Recognition of an LSM domain protein by a nanobody

The target is an LSM domain protein from Eubacteriales.

Target sequence: MVNIWDFANSSIVKLRTIEGNEYKGKVVCVDDAEEDEEVTEDSITIDVKGKYIGFNQSEIEIIEEVK

Starting nanobody, numbered sequentially rather than by an antibody scheme: QVQLVESGGGLVQPGGSLRLSCAASGSISSADKMGWYRQAPGKQRELVAHITSGGKTNYADSVKGRFTISRDNAKNTVYLQMNSLKPEDTAVYYCNEMPRAGGSILWIVDLNGDSWGQGTQVTVSS

This is the structural model for those sequences.
């Protein structure tokens, strides 16, 4: 199981979802699930060419730091 | 889509304070996250702070300890209290919601899209 908090201070990551979709972008933030009733998991947000895209930890199959 | 109008910007000296407001035309209590962003001349719009419906906040490293985001669901308004302002805080400030997406994507915000309001100018200069 990946731990997205290991990437909270990373510059750029490569991420593949459990559905096989791949994304590459700069880490914007990592958010804690327990304080948000509508988000039940920790999540990571990355900047993919000017789009901030958020992912729940359980949807991430692979995440790696790039550079 | 809720319409959002930013206000409260101005010219202020370094070390000064401003309070920005983001007034919504509809209810913001159903929005998962509300965020403040800023765009300096020649730069991409960037996230400054966001706040969840449950009140959890997160801040960009460059503003931690100086800025405070809050929301008042009864007034359909989000605020950004900015203290200890620096010249590098000079930008147009925007608010926007962070809507839930479906599938494996929790949410998407297009920084270059056309869902942004006019913003409110903050200028920090002696």
């Amino acid at each position: 199981m990946v731990n997205i908090w290991d990437f909270a201070n990373s510059s750029i990551v490569k991420l593949r979802t459990i559905e096989g979709n791949e994304y590459k972008g700069k880490v914007v933030c990592v958010d804690d699930a327990e304080e948000d009733e509508e988000v039940t998991e920790d999540s990571i947000t990355i900047d993919v060419k000017g789009k901030y895209i958020g992912f729940n930890q359980s949807e991430i199959e692979i995440i790696e730091e790039v550079k | 889509q809720v319409q959002l109008v930013e206000s409260g910007g101005g010219l202020v000296q370094p070390g000064g304070s401003l309070r920005l407001s983001c007034a919504a035309s509809g209810s913001i209590s159903s929005a998962d996250k509300m965020g403040w962003y800023r765009q300096a001349p020649g730069k991409q719009r960037e996230l400054v702070a966001h706040i969840t419906s449950g009140g959890k906040t997160n801040y960009a490293d460059s503003v931690k300890g100086r800025f405070t985001i809050s929301r008042d669901n009864a007034k359909n308004t989000v605020y950004l209290q900015m203290n200890s302002l620096k010249p590098e805080d000079t930008a147009v400030y925007y608010c926007n919601e962070m809507p839930r997406a479906g599938g494996s994507i929790l949410w998407i915000v297009d920084l270059n899209g056309d869902s942004w309001g006019q913003g409110t100018q903050v200028t920090v200069s002696s």

Every structure and outcome described here comes from computational prediction, and none has been measured.

The first step changes the binder's CDR3 loop, I to L at position 108 and L to E at position 111. Predicted affinity stays about level, so the starting sequence remains the working design. Binder L111 lay against target G50 and Y52, with a backbone hydrogen bond to G50, whereas the charged glutamate finds no lasting partner. The binder shifts and its L108 takes over those contacts, which may offset the loss.

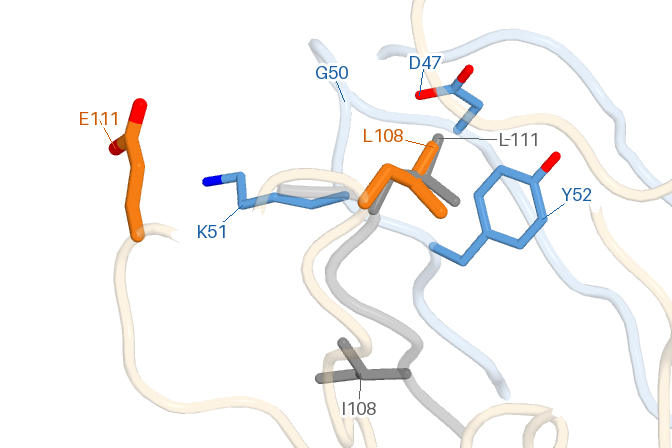
I to L at position 108 and L to E at position 111 near target G50 and Y52, with the old binder laid onto the new pose, old side chains gray, new ones orange and target residues blue. Dashes in these pictures mark polar contacts in a single prediction; only those that persist from model to model count as bonds in the text.

Next come N to M at position 58 and L to M at position 106. The variant matches the working design in silico and is not kept. Binder position 58 trades hydrogen bonds to target V30 and D31 for contact with C29. Binder L106 rested on target V39, G54 and N56, while methionine only grazes I53 and G54. New contacts, such as binder R100 against target V39, may compensate.

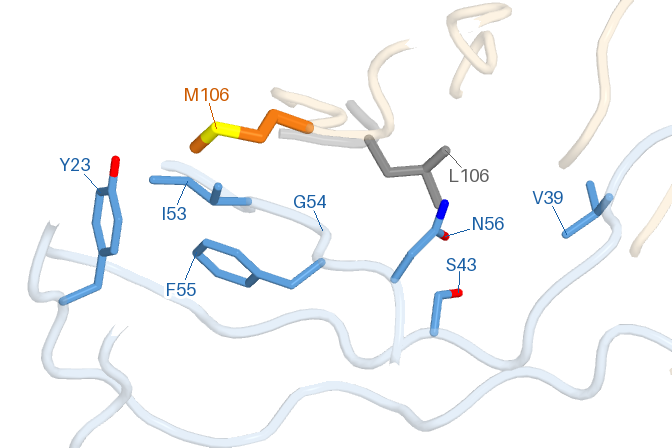
L to M at position 106, with target V39, I53, G54 and N56.

The third step combines G to R at position 54 with W to Y at position 107. Predicted affinity rises, and both changes enter the working design. Where the binder's glycine merely brushed target E35, arginine forms a salt bridge with E37 in the same acidic stretch. Binder Y107 gives up tryptophan's contact with target Y52, but keeps the packing on T45 and G54 and the backbone bond to G54, and adds a hydrogen bond to T45. Either new polar interaction could account for the gain.

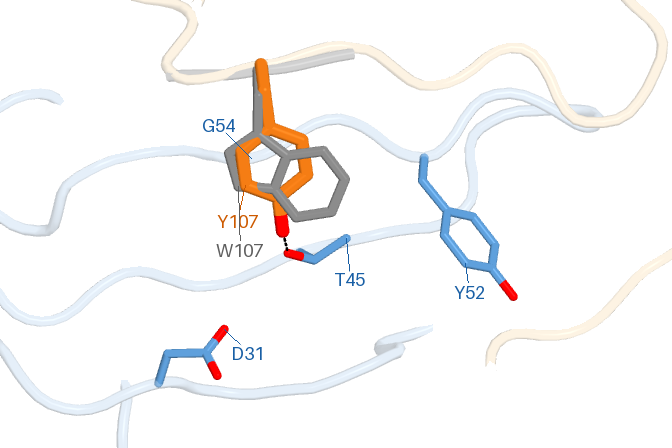
W to Y at position 107, with target T45, Y52 and G54.

Changing T to S at position 52 and I to V at position 108 leaves predicted affinity essentially unchanged, and the pair is set aside. Binder S52 forms a hydrogen bond to target E34, which threonine hardly reached, and valine sits on target I53 as isoleucine did. An added hydrogen bond need not bring a net benefit, perhaps because water competes for the same groups.

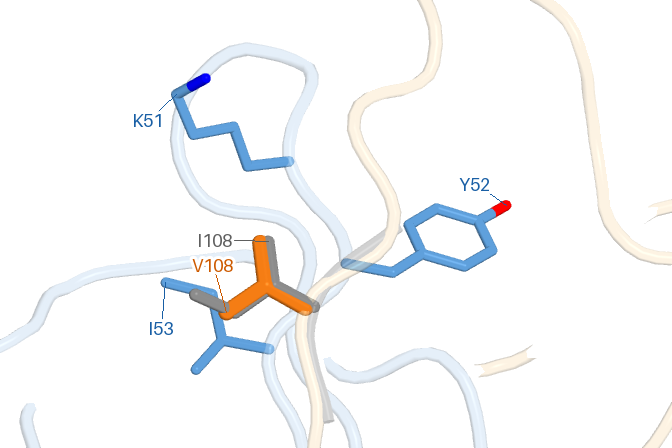
I to V at position 108, with target K51, Y52 and I53.

The fifth step pairs T to S at position 52 with M to F at position 98. This is predicted to stabilize the complex, and both changes are carried forward. Binder S52 now lies against target E34, and binder H50 gains contact with target C29. Neither methionine nor phenylalanine at position 98 touches the target consistently, so the contacts do not show why this pair does better than the previous one. An indirect effect on the shape of CDR3 is possible.

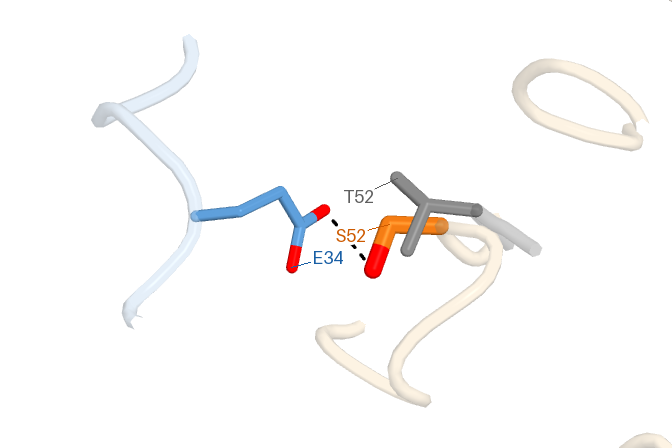
T to S at position 52, beside target E34.

With I to R at position 105 and L to K at position 106, the binder underperforms in silico, and the working design stands. Binder I105 occupied a hydrophobic patch of target Y23, I53 and F55, while L106 paired its backbone with target G54. In the altered pose, arginine forms a salt bridge with target E38 and lysine only skims G54 and E59. Positive charge suits an acidic target in general, but it apparently cannot replace this packing and backbone pairing.

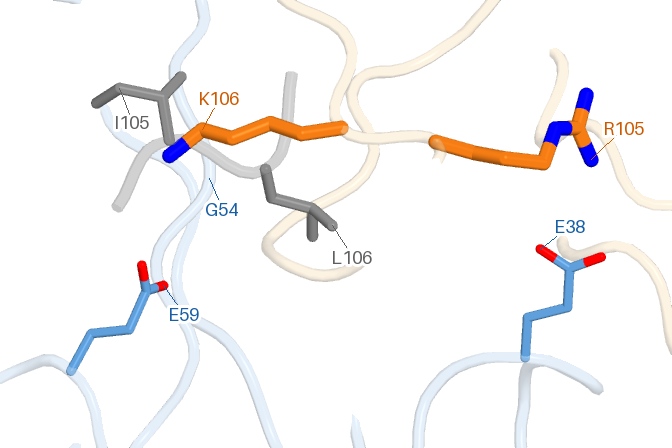
I to R at position 105 and L to K at position 106 near target E38, G54 and E59, with the old binder laid onto the new pose.

The seventh step introduces S to H at position 52 and L to G at position 106. Predicted affinity falls sharply, and neither is kept. Histidine contacts target D31 where serine met E34. Glycine loses leucine's packing on target G54 and N56, along with the backbone bond to G54, and the binder moves. Glycine can make such a bond in principle, but its flexibility may disfavor the extended conformation needed here. The histidine's share in the loss is unknown.

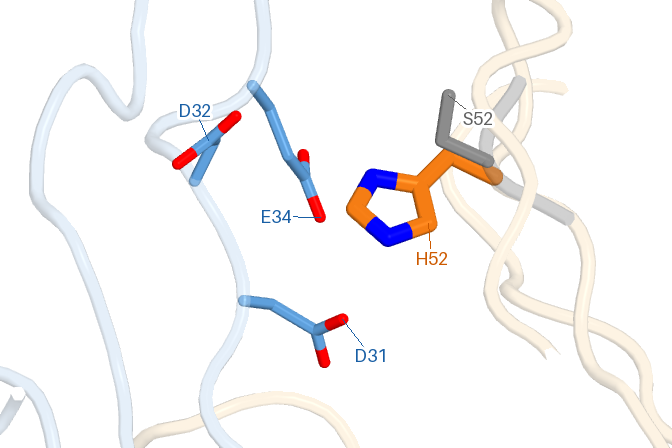
S to H at position 52, with target D31, D32 and E34.

Changing T to A at position 57 and I to V at position 108 is predicted to impair binding, so both are dropped. Binder position 57 has no stable target contact in either form. Binder I108 touched target K51 and I53, while valine retains only K51, and binder I105 leaves target Y23 as the pose changes. The same valine was tolerated in the fourth step, so the cause may lie in the alanine or in the altered background.

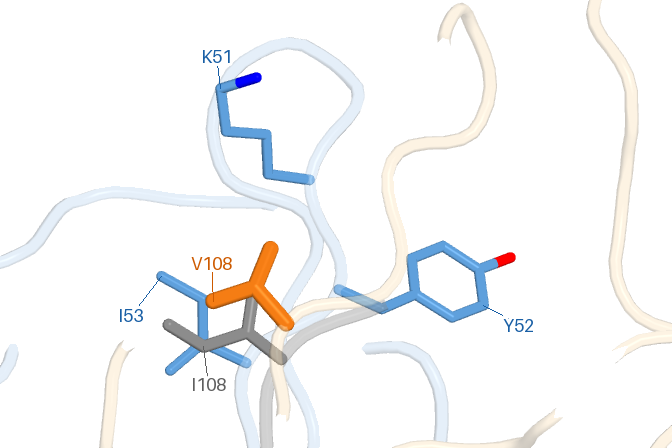
I to V at position 108, beside target K51, Y52 and I53.

The ninth step makes H to F at position 50 and S to D at position 104. The pair is predicted to destabilize the complex greatly and is discarded. Phenylalanine still covers target C29 and D31, but cannot supply histidine's hydrogen bond to D31. Binder S104 lay against target T17 and E59 and hydrogen-bonded to E19. Aspartate holds none of these contacts, plausibly because the glutamates repel it. The binder repositions, and its N58 also loses the bond to target D31.

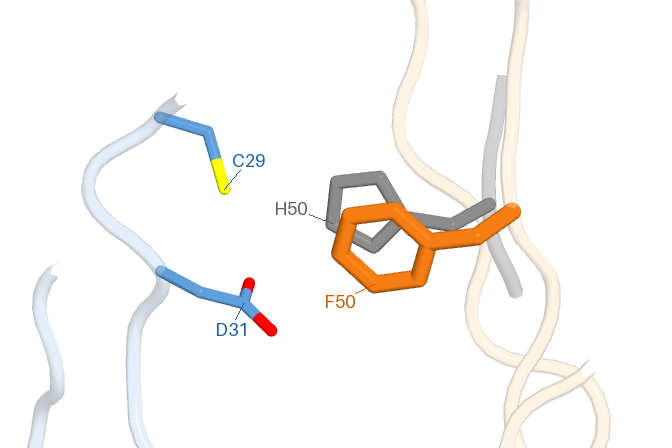
H to F at position 50, with target C29 and D31.

A variant carrying R to K at position 54 and Y to L at position 107 underperforms by a wide margin in silico and is not adopted. Lysine touches target D36 without the salt bridge that arginine makes there in the working design. Leucine loses tyrosine's packing and hydrogen bonds at target T45 and G54, and only brushes Y52. In the resulting pose, the salt bridge from binder K33 to target D31 is gone too. Both positions lose interactions, so either change may be responsible.

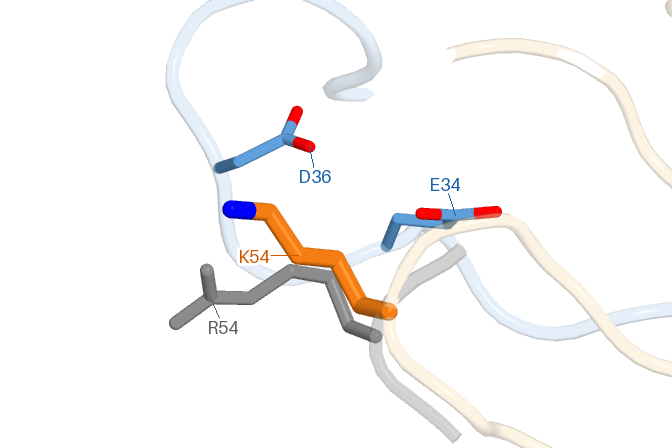
R to K at position 54, with target E34 and D36.

The eleventh step brings G to R at position 103 and V to D at position 109. Predicted affinity falls steeply, leaving the working design as it is. Binder G103 had only a marginal contact with target E19, and arginine gains no steady partner. Binder V109 made a backbone hydrogen bond with target Y52, whereas aspartate sits loosely near K49 and G50 in a displaced pose. Valine favors an extended strand much more than aspartate does, which may explain how a side-chain change costs a backbone bond.

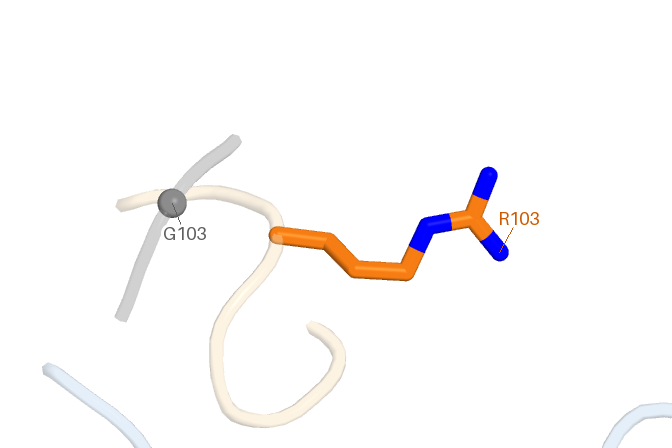
G to R at position 103, with the old binder laid onto the new pose.

Next are L to F at position 106 and I to F at position 108. Together they are predicted to impair binding, and neither is retained. Binder F106 makes only glancing contact with target Y23 and lacks leucine's backbone bond to G54. Binder F108 keeps target K51 but loses I53, and the pose changes. Hydrophobicity alone seems insufficient here, as the larger, flat rings may fit less well than branched aliphatic side chains.

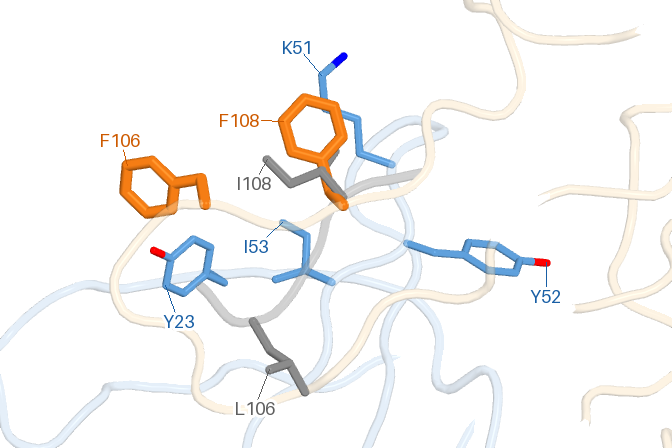
L to F at position 106 and I to F at position 108 near target Y23, K51 and I53, with the old binder laid onto the new pose.

The thirteenth step changes H to Q at position 50 and N to H at position 58. The variant underperforms in silico and is set aside. Glutamine preserves the hydrogen bond to target D31, but not the ring's packing on C29 and D31. Binder H58 loses asparagine's bonds to target D31 and the V30 backbone. Those bonds were given up without net cost in the second step, where methionine offered packing instead, so losing bonds and packing together may be what matters.

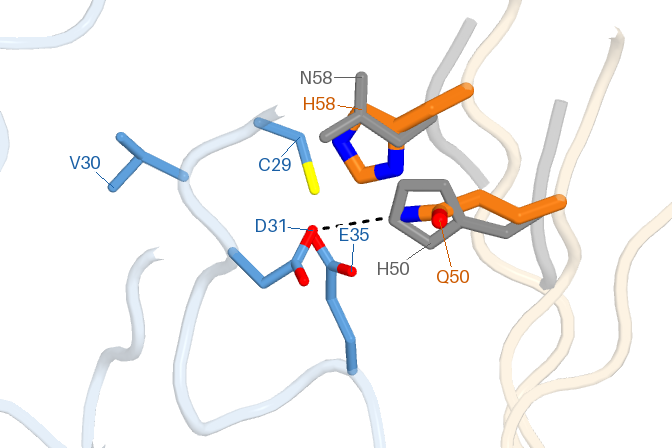
H to Q at position 50 and N to H at position 58, with target C29, V30 and D31.

Combining S to W at position 53 with L to M at position 106 is predicted to destabilize the complex, and the working design is unchanged. Binder S53 scarcely reached target E34, and tryptophan finds no lasting contact. Methionine loses leucine's hold on target G54 and N56 as the binder moves. Since this methionine was tolerated in the second step, the bulky tryptophan or the different background may contribute.

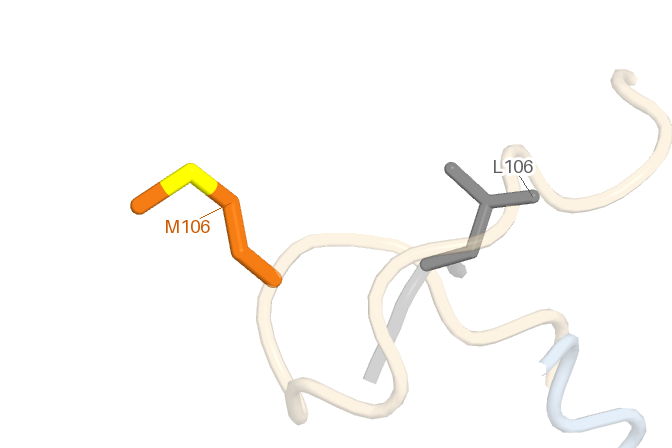
L to M at position 106, with the old binder laid onto the new pose.

The fifteenth step makes I to F at position 105 and Y to V at position 107. Predicted affinity falls, and both are discarded. Phenylalanine does not take up isoleucine's place on target Y23, I53 and F55. Valine, lacking tyrosine's reach and hydroxyl, loses target T45 and G54 and only grazes Y52. In the new pose, neither binder position 106 nor 107 pairs with the backbone of target G54, suggesting that side-chain fit helps keep this segment aligned.

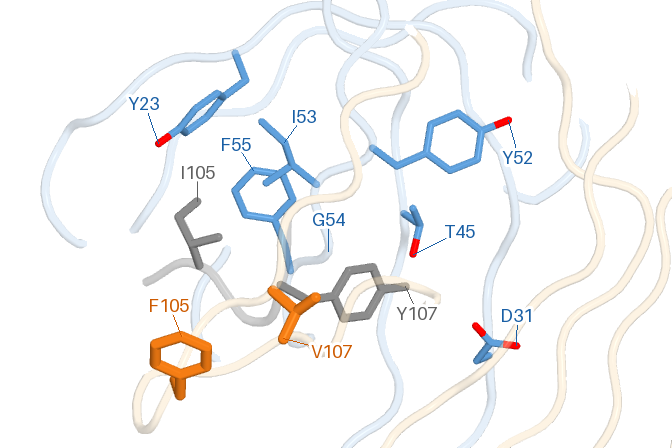
I to F at position 105 and Y to V at position 107, with target Y23, T45, Y52, I53, G54 and F55.

With S to G at position 52 and V to D at position 109, the binder underperforms severely in silico, and the changes are dropped. Glycine loses serine's contact with target E34. Aspartate again forfeits the backbone bond to target Y52 and lies loosely by K49 and G50 as the pose shifts. A similar large loss with different partner changes points toward binder D109, although it is never tested alone.

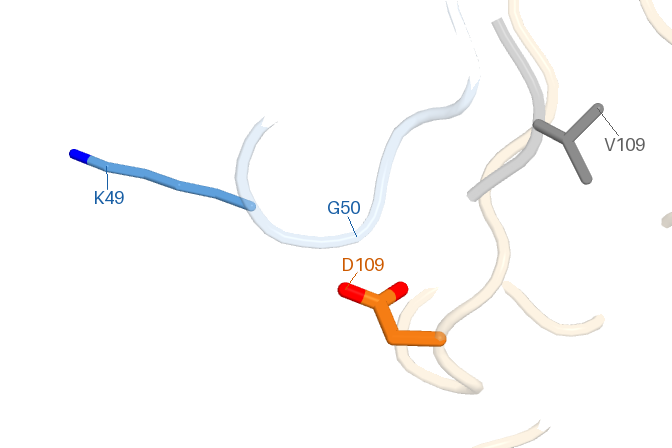
V to D at position 109 near target K49 and G50, with the old binder laid onto the new pose.

The seventeenth step changes I to V at position 105 and L to T at position 111. The pair is predicted to impair binding greatly and is not kept. Threonine preserves leucine's contacts with target G50 and Y52 and adds a hydrogen bond to the G50 backbone. Valine is only one carbon smaller than isoleucine, yet it loses target Y23 and F55 and hardly reaches I53. The contacts suggest that poor filling of this patch is the main cost, though the changes are not separated.

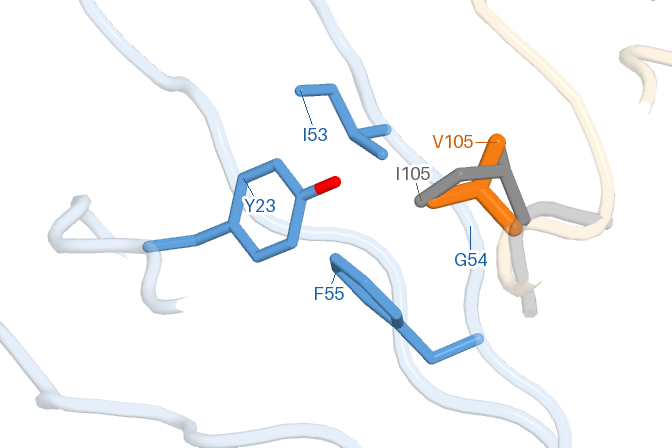
I to V at position 105, with target Y23, I53 and F55.

The best design overall is the working design from the fifth step, carrying T to S at position 52, G to R at position 54, M to F at position 98 and W to Y at position 107. It far outperforms the starting nanobody in silico, and its interface is predicted with moderate confidence.

Final sequence: QVQLVESGGGLVQPGGSLRLSCAASGSISSADKMGWYRQAPGKQRELVAHISSRGKTNYADSVKGRFTISRDNAKNTVYLQMNSLKPEDTAVYYCNEFPRAGGSILYIVDLNGDSWGQGTQVTVSS

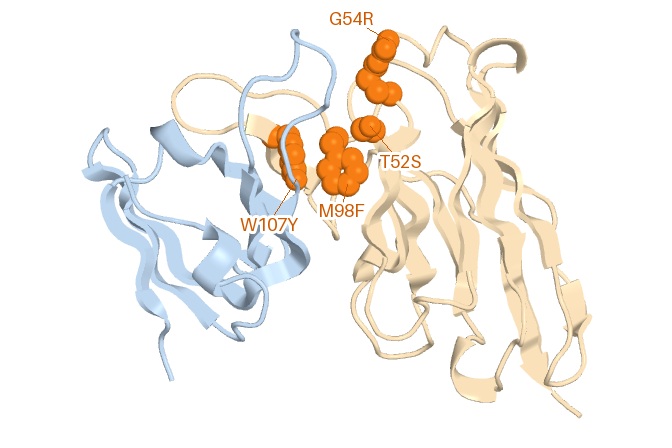
The whole final complex, with the target pale blue, the binder pale orange and the side chains that differ from the start as orange spheres.

The predictions favor a binder whose CDR3 runs along the target like an added strand, with backbone bonds from binder L106 and Y107 to target G54, from V109 to target Y52, and from L111 to target G50. Along this segment they favor isoleucine at 105 for the patch of target Y23, I53 and F55, tyrosine at 107 for target T45, and branched aliphatic side chains at 106, 108 and 109. The small, neutral binder S104 fits beside target E19 and E59, while binder D110 pairs with target K51. Framework residues Y37 and L47, never varied, lie against target Y52.

Toward the target's acidic stretch, the predictions favor hydrogen-bond donors and positive charge. Binder K33, H50 and N58 surround target D31, S52 meets target E34, and R54 and K56 form salt bridges with target D36 and D32, respectively. Binder F98 belongs to the favored design but has no clear role at the interface.

The predictions disfavor charged side chains at binder positions 104 to 106 and 109, phenylalanine at 105, 106 or 108, valine at 105, glycine at 106, aliphatic replacements for Y107, and replacements for H50 that keep only its packing or only its hydrogen bond. Because every step changes two positions, each of these single-residue preferences is an inference.